# Reading a Minibinder Interface, Mutant by Mutant

The surface this binder covers is the edge of a β-sheet, together with a neighbouring loop, on a sigma factor-like helix-turn-helix DNA-binding protein from an unclassified Streptomyces. All structures and outcomes here are computed predictions, and none comes from an experiment.

Target sequence: MTTQQDARPAAVYRLFDEAGRVLYIGSAYDPARRCKAHRGKDWWPQVAGRSDEWHPSRTAAYLAETKAIRRERPPANRIDGPGAVCVMPTRRRRNPSSATYVLSGLAAHLEALESEPPEERARQLGELLDDVTLAIRRGRQRAVRQMREDDGLTYREISDRLGISFGRVRQILAEDLGSPSHSAVPQTIEG

Starting minibinder, 63 residues: GLILVVQASFIDKKGTYHYEEYWFALEDGRLSRKQERRLRRILSRVRREARAEPPIDIYKEEV

The two are predicted to dock like this:
């Protein structure tokens, strides 16, 4: 039985050398962050690219990762890759965040829906709107929580910085967005 | 050194979302012929696999 924790998207990522050969396959909620953990490996200097294949849950990503490793047999998953010089950008730069991932994928998805019949297109657009709305609400709530917890800001300070009312700050923090790791009240939501 | 960064986001024909990023170390601000062939193959594959014309970003970055 799948838990709600598995609903968060995760990626199977592949690391390539400059010839395009797959060196390593892994999975993560945040592949860019996970790749930083590989920087100390002997094979890391060979890395010249990454691809992320997104799955609807961590469990789905794990199953796909296992299958991909068996099929593609990347040498670094066996620990015996030789070193080669390759430069990966290491300075702080834009990496896709969850918001960037959603926005870049949204445009491509909307474009793809133009080829669907009108009834199915309307149904899928409705589902997309719900998904995007939930993702935005979760991202906003996380950000306001970080302002309180990491930056130590009061509701008034958050209100002033964001240009929203006290009440709105409280509403954002109180939203029940259906995450077991973040939700205080498990309950059935009537549509 | 200077690199060329290539980023592609697309939904494939099965409906799966992909993000890809590649780094090419530049010599004198230019790709080698080998690197050009590899980039061309990457772009052709991405366009072939994508359900619709994918957004592709290409830019230079100092590292």
């Amino acid at each position: 039985m799948t838990t709600q924790q598995d609903a968060r998207p995760a990626a199977v990522y592949r690391l390539f050398d400059e010839a395009g050969r797959v060196l390593y396959i892994g999975s993560a909620y945040d592949p860019a962050r996970r790749c930083k953990a590989h920087r100390g490996k002997d094979w890391w200097p060979q890395v010249a690219g990454r691809s992320d294949e997104w799955h609807p849950s961590r469990t789905a990503a794990y199953l796909a990762e296992t299958k991909a490793i068996r099929r593609e047999r990347p040498p670094a998953n066996r620990i015996d890759g030789p070193g080669a010089v390759c430069v990966m950008p290491t300075r702080r730069r834009r990496n896709p965040s969850s918001a960037t991932y959603v926005l870049s994928g949204l445009a491509a998805h909307l474009e793809a829906l133009e080829s669907e019949p009108p009834e199915e297109r309307a149904r899928q657009l409705g589902e997309l709107l719900d998904d995007v709305t939930l993702a935005i609400r979760r991202g906003r709530q996380r950000a306001v929580r970080q302002m309180r917890e990491d930056d130590g800001l009061t509701y008034r300070e958050i209100s002033d910085r964001l240009g929203i009312s006290f009440g709105r700050v409280r509403q954002i923090l109180a939203e029940d967005l259906g995450s077991p790791s973040h939700s205080a009240v498990p309950q059935t939501i009537e549509g | 050194g200077l690199i060329l960064v290539v980023q592609a986001s697309f939904i494939d024909k099965k409906g799966t979302y992909h993000y890809e990023e590649y780094w090419f170390a530049l010599e004198d601000g230019r790709l080698s012929r080998k690197q050009e062939r590899r980039l061309r193959r990457i772009l052709s594959r991405v366009r072939r696999e994508a359900r619709a014309e994918p957004p592709i970003d290409i830019y230079k970055e100092e590292v």

The binder's second strand pairs with that edge: its Tyr17, Tyr19, Glu21 and Trp23 form backbone hydrogen bonds with target Trp54, Asp52, Arg50 and Ala48, respectively. Each mutant is built on, and compared with, the incumbent, the best design so far.

## 1. His18→Tyr

Binder His18, on the pairing strand, rests against target Glu53. What happens to binding in the His18→Tyr mutant?

It is predicted to go down, so the starting design stays. The mutant has no reliable placement on the target, leaving no contacts to explain the drop.

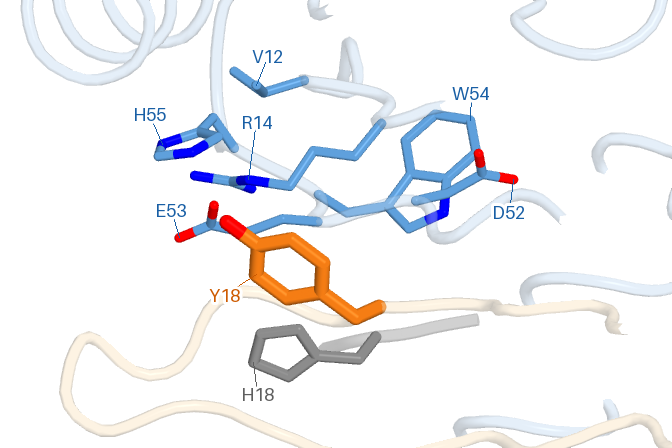
His18→Tyr, with the old side chain in gray, the new in orange, and target residues, including Asp52, Glu53 and Trp54, in blue. These views use one predicted model apiece and draw its polar contacts as dashes; a bond that most other predictions lack is treated as absent in the text.

## 2. Glu21→Arg

Binder Glu21 pairs with target Arg50 through the backbone. Is Glu21→Arg a help, a hindrance, or neither?

A predicted hindrance, and it is set aside. No dependable complex emerges, but putting a positive charge opposite an arginine plausibly brings repulsion.

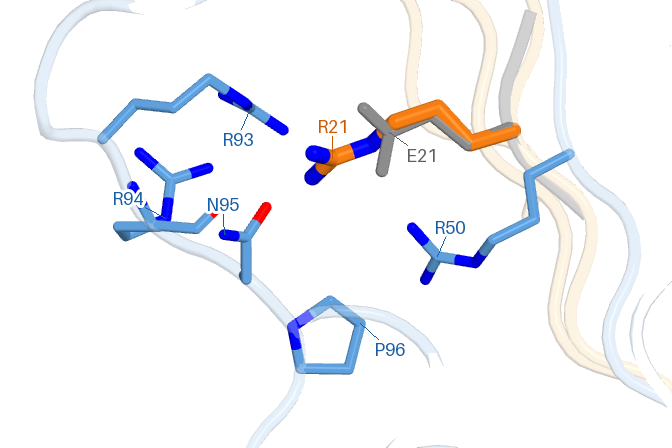
Glu21→Arg, shown with target Arg50, Arg93 and Arg94.

## 3. Glu21→Met + Glu62→Phe

Here the binder's Glu21, opposite target Arg50, changes along with its Glu62, a third-strand residue with no lasting target contact. Does binding rise when both become hydrophobic?

No, it is computed to fall, and neither substitution is kept. The bound arrangement is uncertain. Losing an acid near Arg50 may matter, but the two effects cannot be separated.

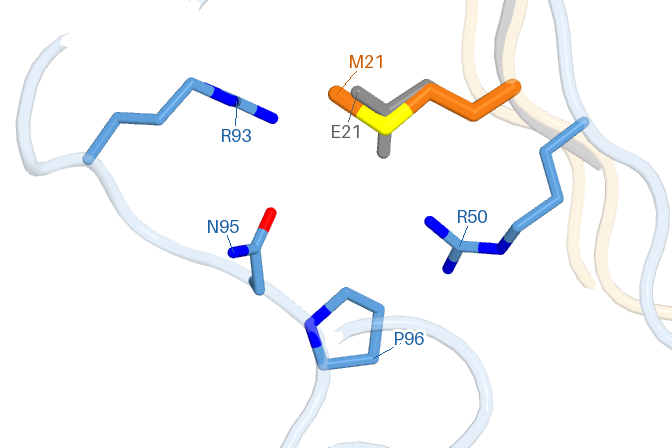
Glu21→Met, shown with target Arg50, Arg93, Asn95 and Pro96.

## 4. Arg38→Lys

From the binder's helix, Arg38 hydrogen-bonds to the backbone of target Glu18 and lies against that residue and Ala19. How would you characterise binding after Arg38→Lys?

Impaired, by prediction, so arginine stays. The mutant finds no convincing position. Since lysine keeps the charge, arginine's reach or its broad hydrogen-bonding tip may be what counts.

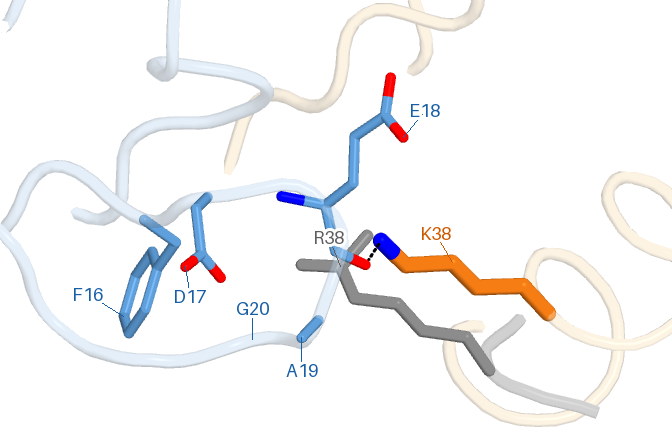
Arg38→Lys beside target Asp17, Glu18 and Ala19.

## 5. Glu27→Lys

Glu27 sits in a binder loop and makes no regular contact with the target. With that charge reversed, would the design hold the target more tightly or less?

Neither: predicted binding is about the same, and the incumbent stands. The mutant's placement is doubtful, though little effect is reasonable for a position away from the interface.

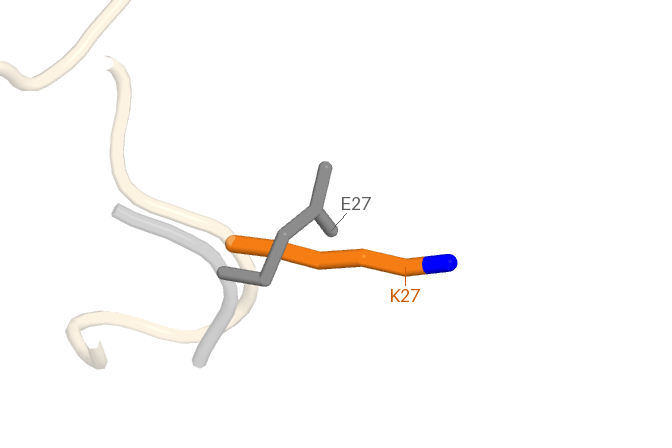
Glu27→Lys, with no target residue near enough to draw.

## 6. Tyr19→Thr + Lys60→Glu

Binder Tyr19 pairs with target Asp52 and leans on both Asp52 and Pro96. Lys60, on the binder's third strand, has no settled target partner. What happens to binding in this double mutant?

It is predicted to go up sharply, and the mutant becomes the incumbent. Thr19 keeps the backbone pairing and adds hydrogen bonds to target Asp52 and Trp54, while Glu60 remains unengaged.

The binder also shifts. Its Tyr22 meets target Gly49, and its Arg38 bonds to the backbone of target Ala48. Binder Ile3 and Trp23 leave target Pro89, and Trp23 leaves target Met88 too. Threonine suits β-strands and holds a hydroxyl close to the backbone, a plausible fit here, although this mutant alone cannot assign the credit.

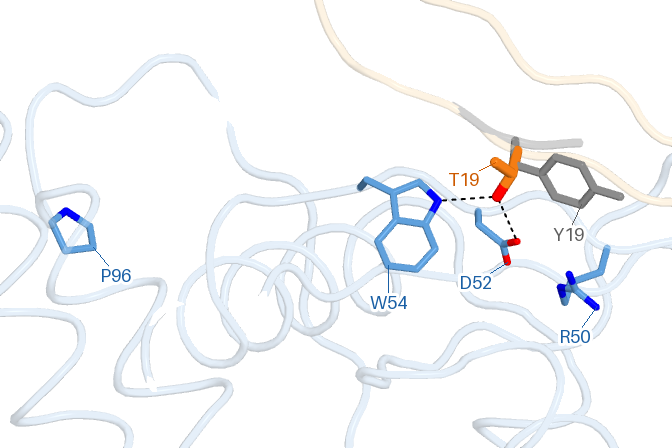
Tyr19→Thr, shown with target Arg50, Asp52, Trp54 and Pro96.

## 7. Glu21→Phe

In the new incumbent, binder Glu21 has a salt bridge to target Arg50 as well as its backbone bond. What is your verdict on Glu21→Phe: help, hindrance, or neither?

A large hindrance to modelled binding, so glutamate remains. Phe21 preserves the backbone bond and lies against Arg50, but the salt bridge disappears and binder Tyr22 loses target Gly49. A ring seems a poor exchange for a complementary charge, consistent with the earlier mutants that remove this acid.

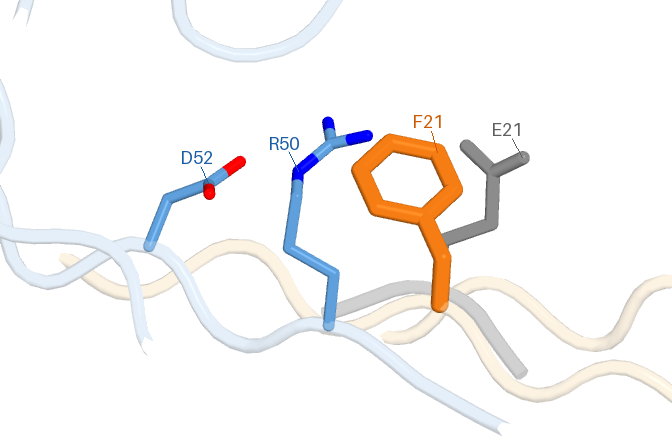
Glu21→Phe beside target Arg50 and Asp52.

## 8. Trp23→Leu

Binder Trp23 covers target Val47, Ala48 and Gly49 and shares a backbone hydrogen bond with Ala48. Does binding rise after Trp23→Leu?

No, it is expected to fall steeply, and the substitution is dropped. No trustworthy binding geometry results. Small residues leave the target's backbone exposed here, and a broad indole probably covers it better than leucine can.

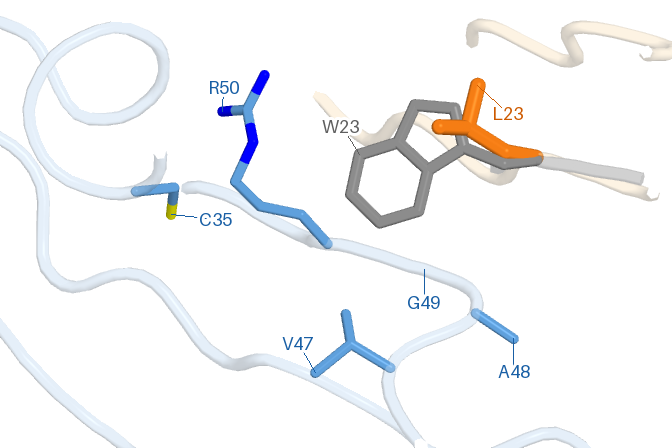
Trp23→Leu, shown with target Val47, Ala48 and Gly49.

## 9. Thr19→Lys

Binder Thr19 hydrogen-bonds to target Asp52 and Trp54. Lysine would bring a positive charge near that aspartate. How would you describe the outcome?

Predicted binding is severely impaired, and threonine is retained. Where the mutant sits is unresolved. A long, flexible chain presumably cannot reproduce threonine's close-range hydrogen bonds, even with an attractive charge.

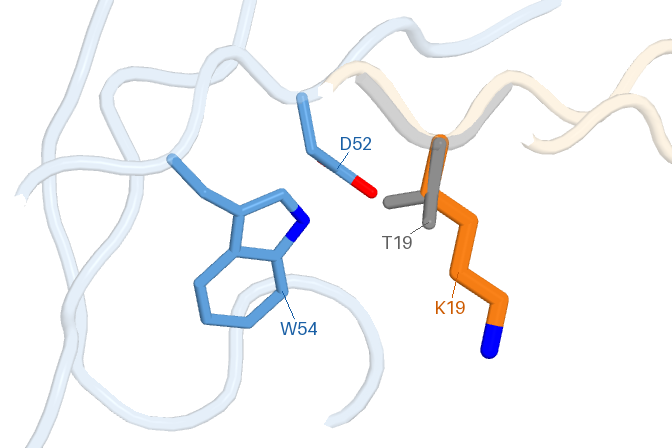
Thr19→Lys, shown with target Asp52 and Trp54.

## 10. Arg38→Val

Binder Arg38 now bonds to the backbones of both target Glu18 and Ala48. Would valine make this a better binder or a worse one?

Much worse, as computed, so the incumbent holds. There is no well-defined complex to inspect, but valine's short hydrocarbon side chain cannot form those bonds, a likely cause.

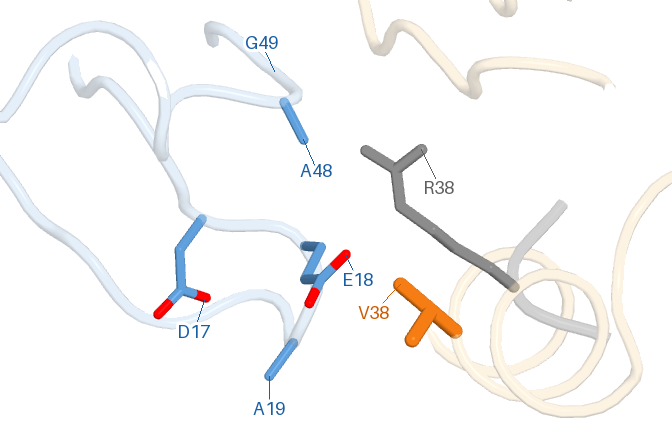
Arg38→Val, shown with target Glu18, Ala19 and Ala48.

## 11. Trp23→Phe + Arg38→Tyr

Binder Trp23 lies over target Val47 through Gly49, while binder Arg38 links target Glu18 and Ala48. What happens to binding with phenylalanine and tyrosine in their places?

It is predicted to go down a long way, and both substitutions are discarded. The mutant cannot be placed with confidence. A smaller ring and a missing guanidinium group could each contribute, in unknown shares.

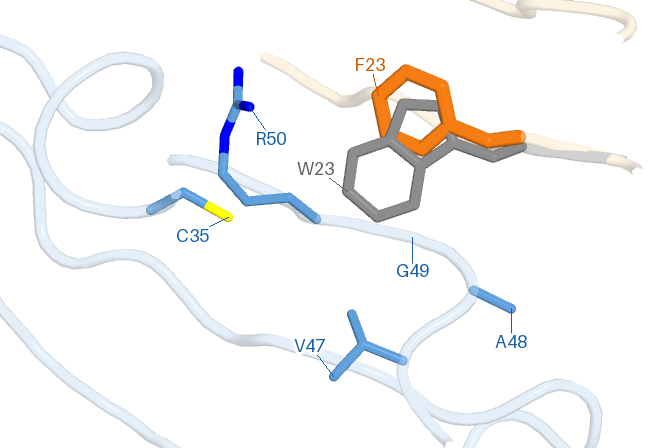
Trp23→Phe, shown with target Val47, Ala48, Gly49 and Arg50.

## 12. Glu20→Gln

Binder Glu20, midway along the pairing strand, touches target Ser51. Does swapping its acid for an amide help, hinder, or do neither?

It helps predicted binding, and this mutant takes over as incumbent. Gln20 still touches Ser51 and now hydrogen-bonds to it. Binder Tyr22 trades target Gly49 for Phe16, and binder Trp23 gains contact with target Arg50. An amide can donate as well as accept hydrogen bonds, which may suit the serine. Removing a charge near target Glu53 might also contribute.

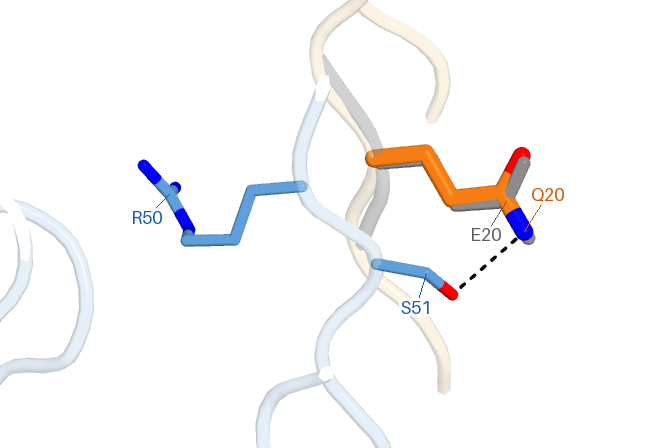
Glu20→Gln beside target Arg50 and Ser51.

## 13. His18→Tyr

Binder His18 still rests on target Glu53, in a design that now carries Thr19, Gln20 and Glu60. Does binding rise after His18→Tyr?

Yes, it rises in the prediction, and Tyr18 joins the incumbent. It touches the same Glu53, so the contacts do not explain the gain. The identical substitution fares worse in the starting design, suggesting that its value depends on its neighbours or on how the strand is seated.

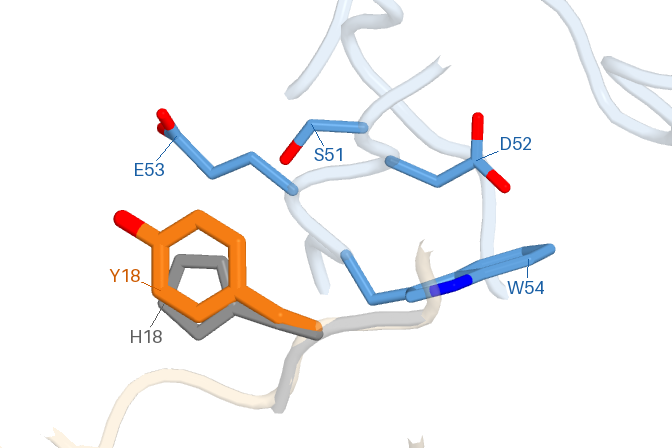
His18→Tyr, shown with target Ser51, Asp52, Glu53 and Trp54.

## 14. Gly1→Met + Arg33→Lys

Gly1 begins the binder's first strand, and Arg33 lies in its helix. Neither touches the target consistently. How would you characterise binding when both change?

Modelled binding is greatly impaired, and the pair is rejected. The new residues also stay out of steady contact, yet the binder shifts and its Lys34 gains a salt bridge to target Glu18. These contacts do not account for the loss. An indirect effect of either substitution on the binder's shape is possible.

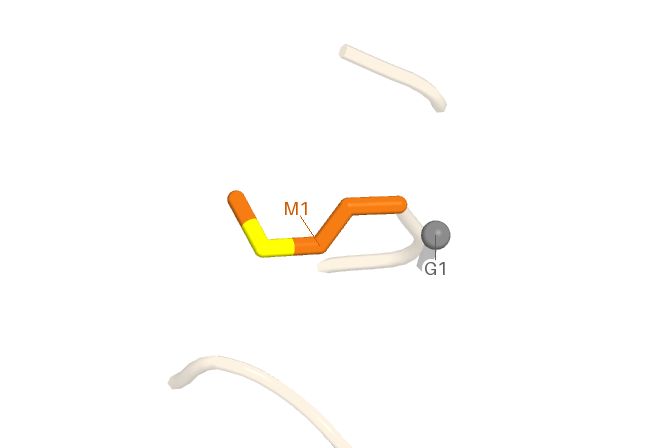
Gly1→Met, with no target residue within drawing range.

## 15. Thr19→Tyr

Binder Thr19 maintains its hydrogen bonds to target Asp52 and Trp54. With the original tyrosine restored, would the design fare worse against the target, or better?

Far worse, by prediction, so Thr19 stays. The binder shifts, and Tyr19 keeps the backbone pairing, leans on Asp52 and bonds to target Asn95, but lacks threonine's extra bonds. A new hydrogen bond from binder Tyr18 to target Glu53 does not compensate. With Glu60 unchanged, this mutant isolates position 19 and suggests that short polar contacts right at the sheet edge matter.

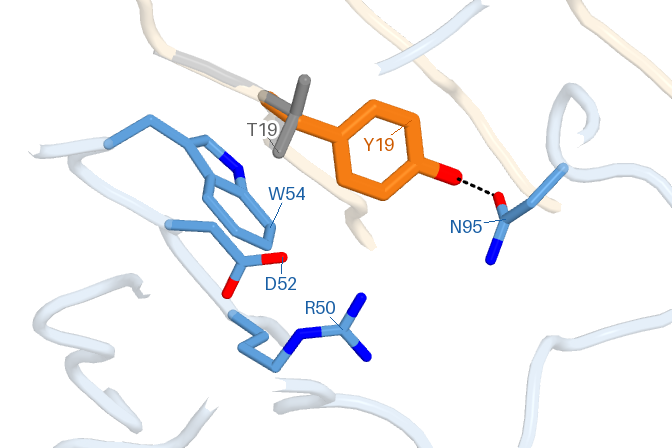
Thr19→Tyr, shown with target Asp52, Trp54 and Asn95.

## 16. Arg38→Tyr

Binder Arg38 bridges the backbones of target Glu18 and Ala48. What happens to binding with Arg38→Tyr on its own?

It is expected to drop heavily, and the incumbent is unchanged. Tyr38 bonds to the backbone of target Asp17 and touches Glu18 and Gly20, but the bridge is gone, and binder Trp23 loses a contact with target Trp44. Like lysine and valine, tyrosine apparently cannot match arginine's combination of reach and hydrogen-bond donors.

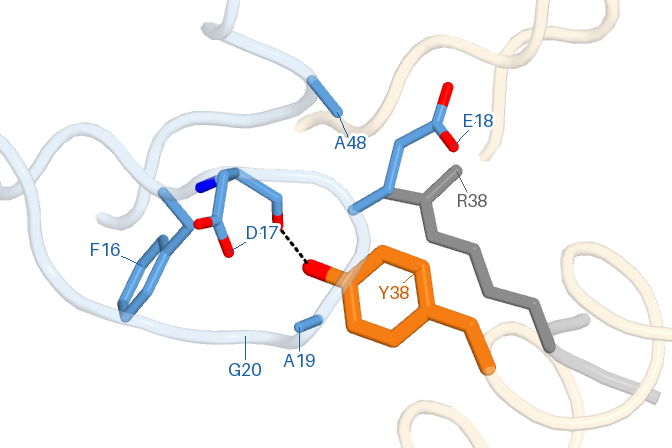
Arg38→Tyr, shown with target Asp17, Glu18, Gly20 and Ala48.

## What does this target want?

The best design is mutant 13, carrying His18→Tyr + Tyr19→Thr + Glu20→Gln + Lys60→Glu. It is predicted to bind far better than the start, with a confidently modelled interface.

Final sequence: GLILVVQASFIDKKGTYYTQEYWFALEDGRLSRKQERRLRRILSRVRREARAEPPIDIYEEEV

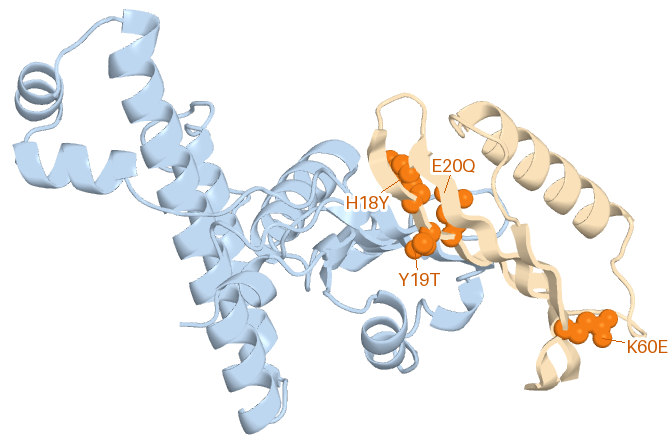
The whole final complex, with the target in pale blue, the binder in pale orange, and side chains that differ from the start as orange spheres.

The predictions favor a binder strand that extends the target's sheet, pairing through the backbone at positions 17, 19, 21 and 23. In its middle they favor polar side chains: threonine at 19 for target Asp52 and Trp54, glutamine at 20 for Ser51, and glutamate at 21 opposite Arg50, although that salt bridge is not a steady feature of the final model.

Aromatic residues flank this centre. Binder Trp23 spreads over target Trp44 and Val47 through Arg50, while binder Tyr18 meets target Glu53, a benefit seen only with the other retained substitutions. Binder Tyr17 and Tyr22 rest on target Trp54 and Phe16, though alternatives there are untested. From the helix, arginine at 38 ties together the backbones of target Glu18 and Ala48.

The predictions argue against long or bulky residues at binder position 19, removing the acid at 21, shrinking Trp23, and replacing Arg38, even with another positive residue. They also warn against assuming that positions outside the interface are free to change.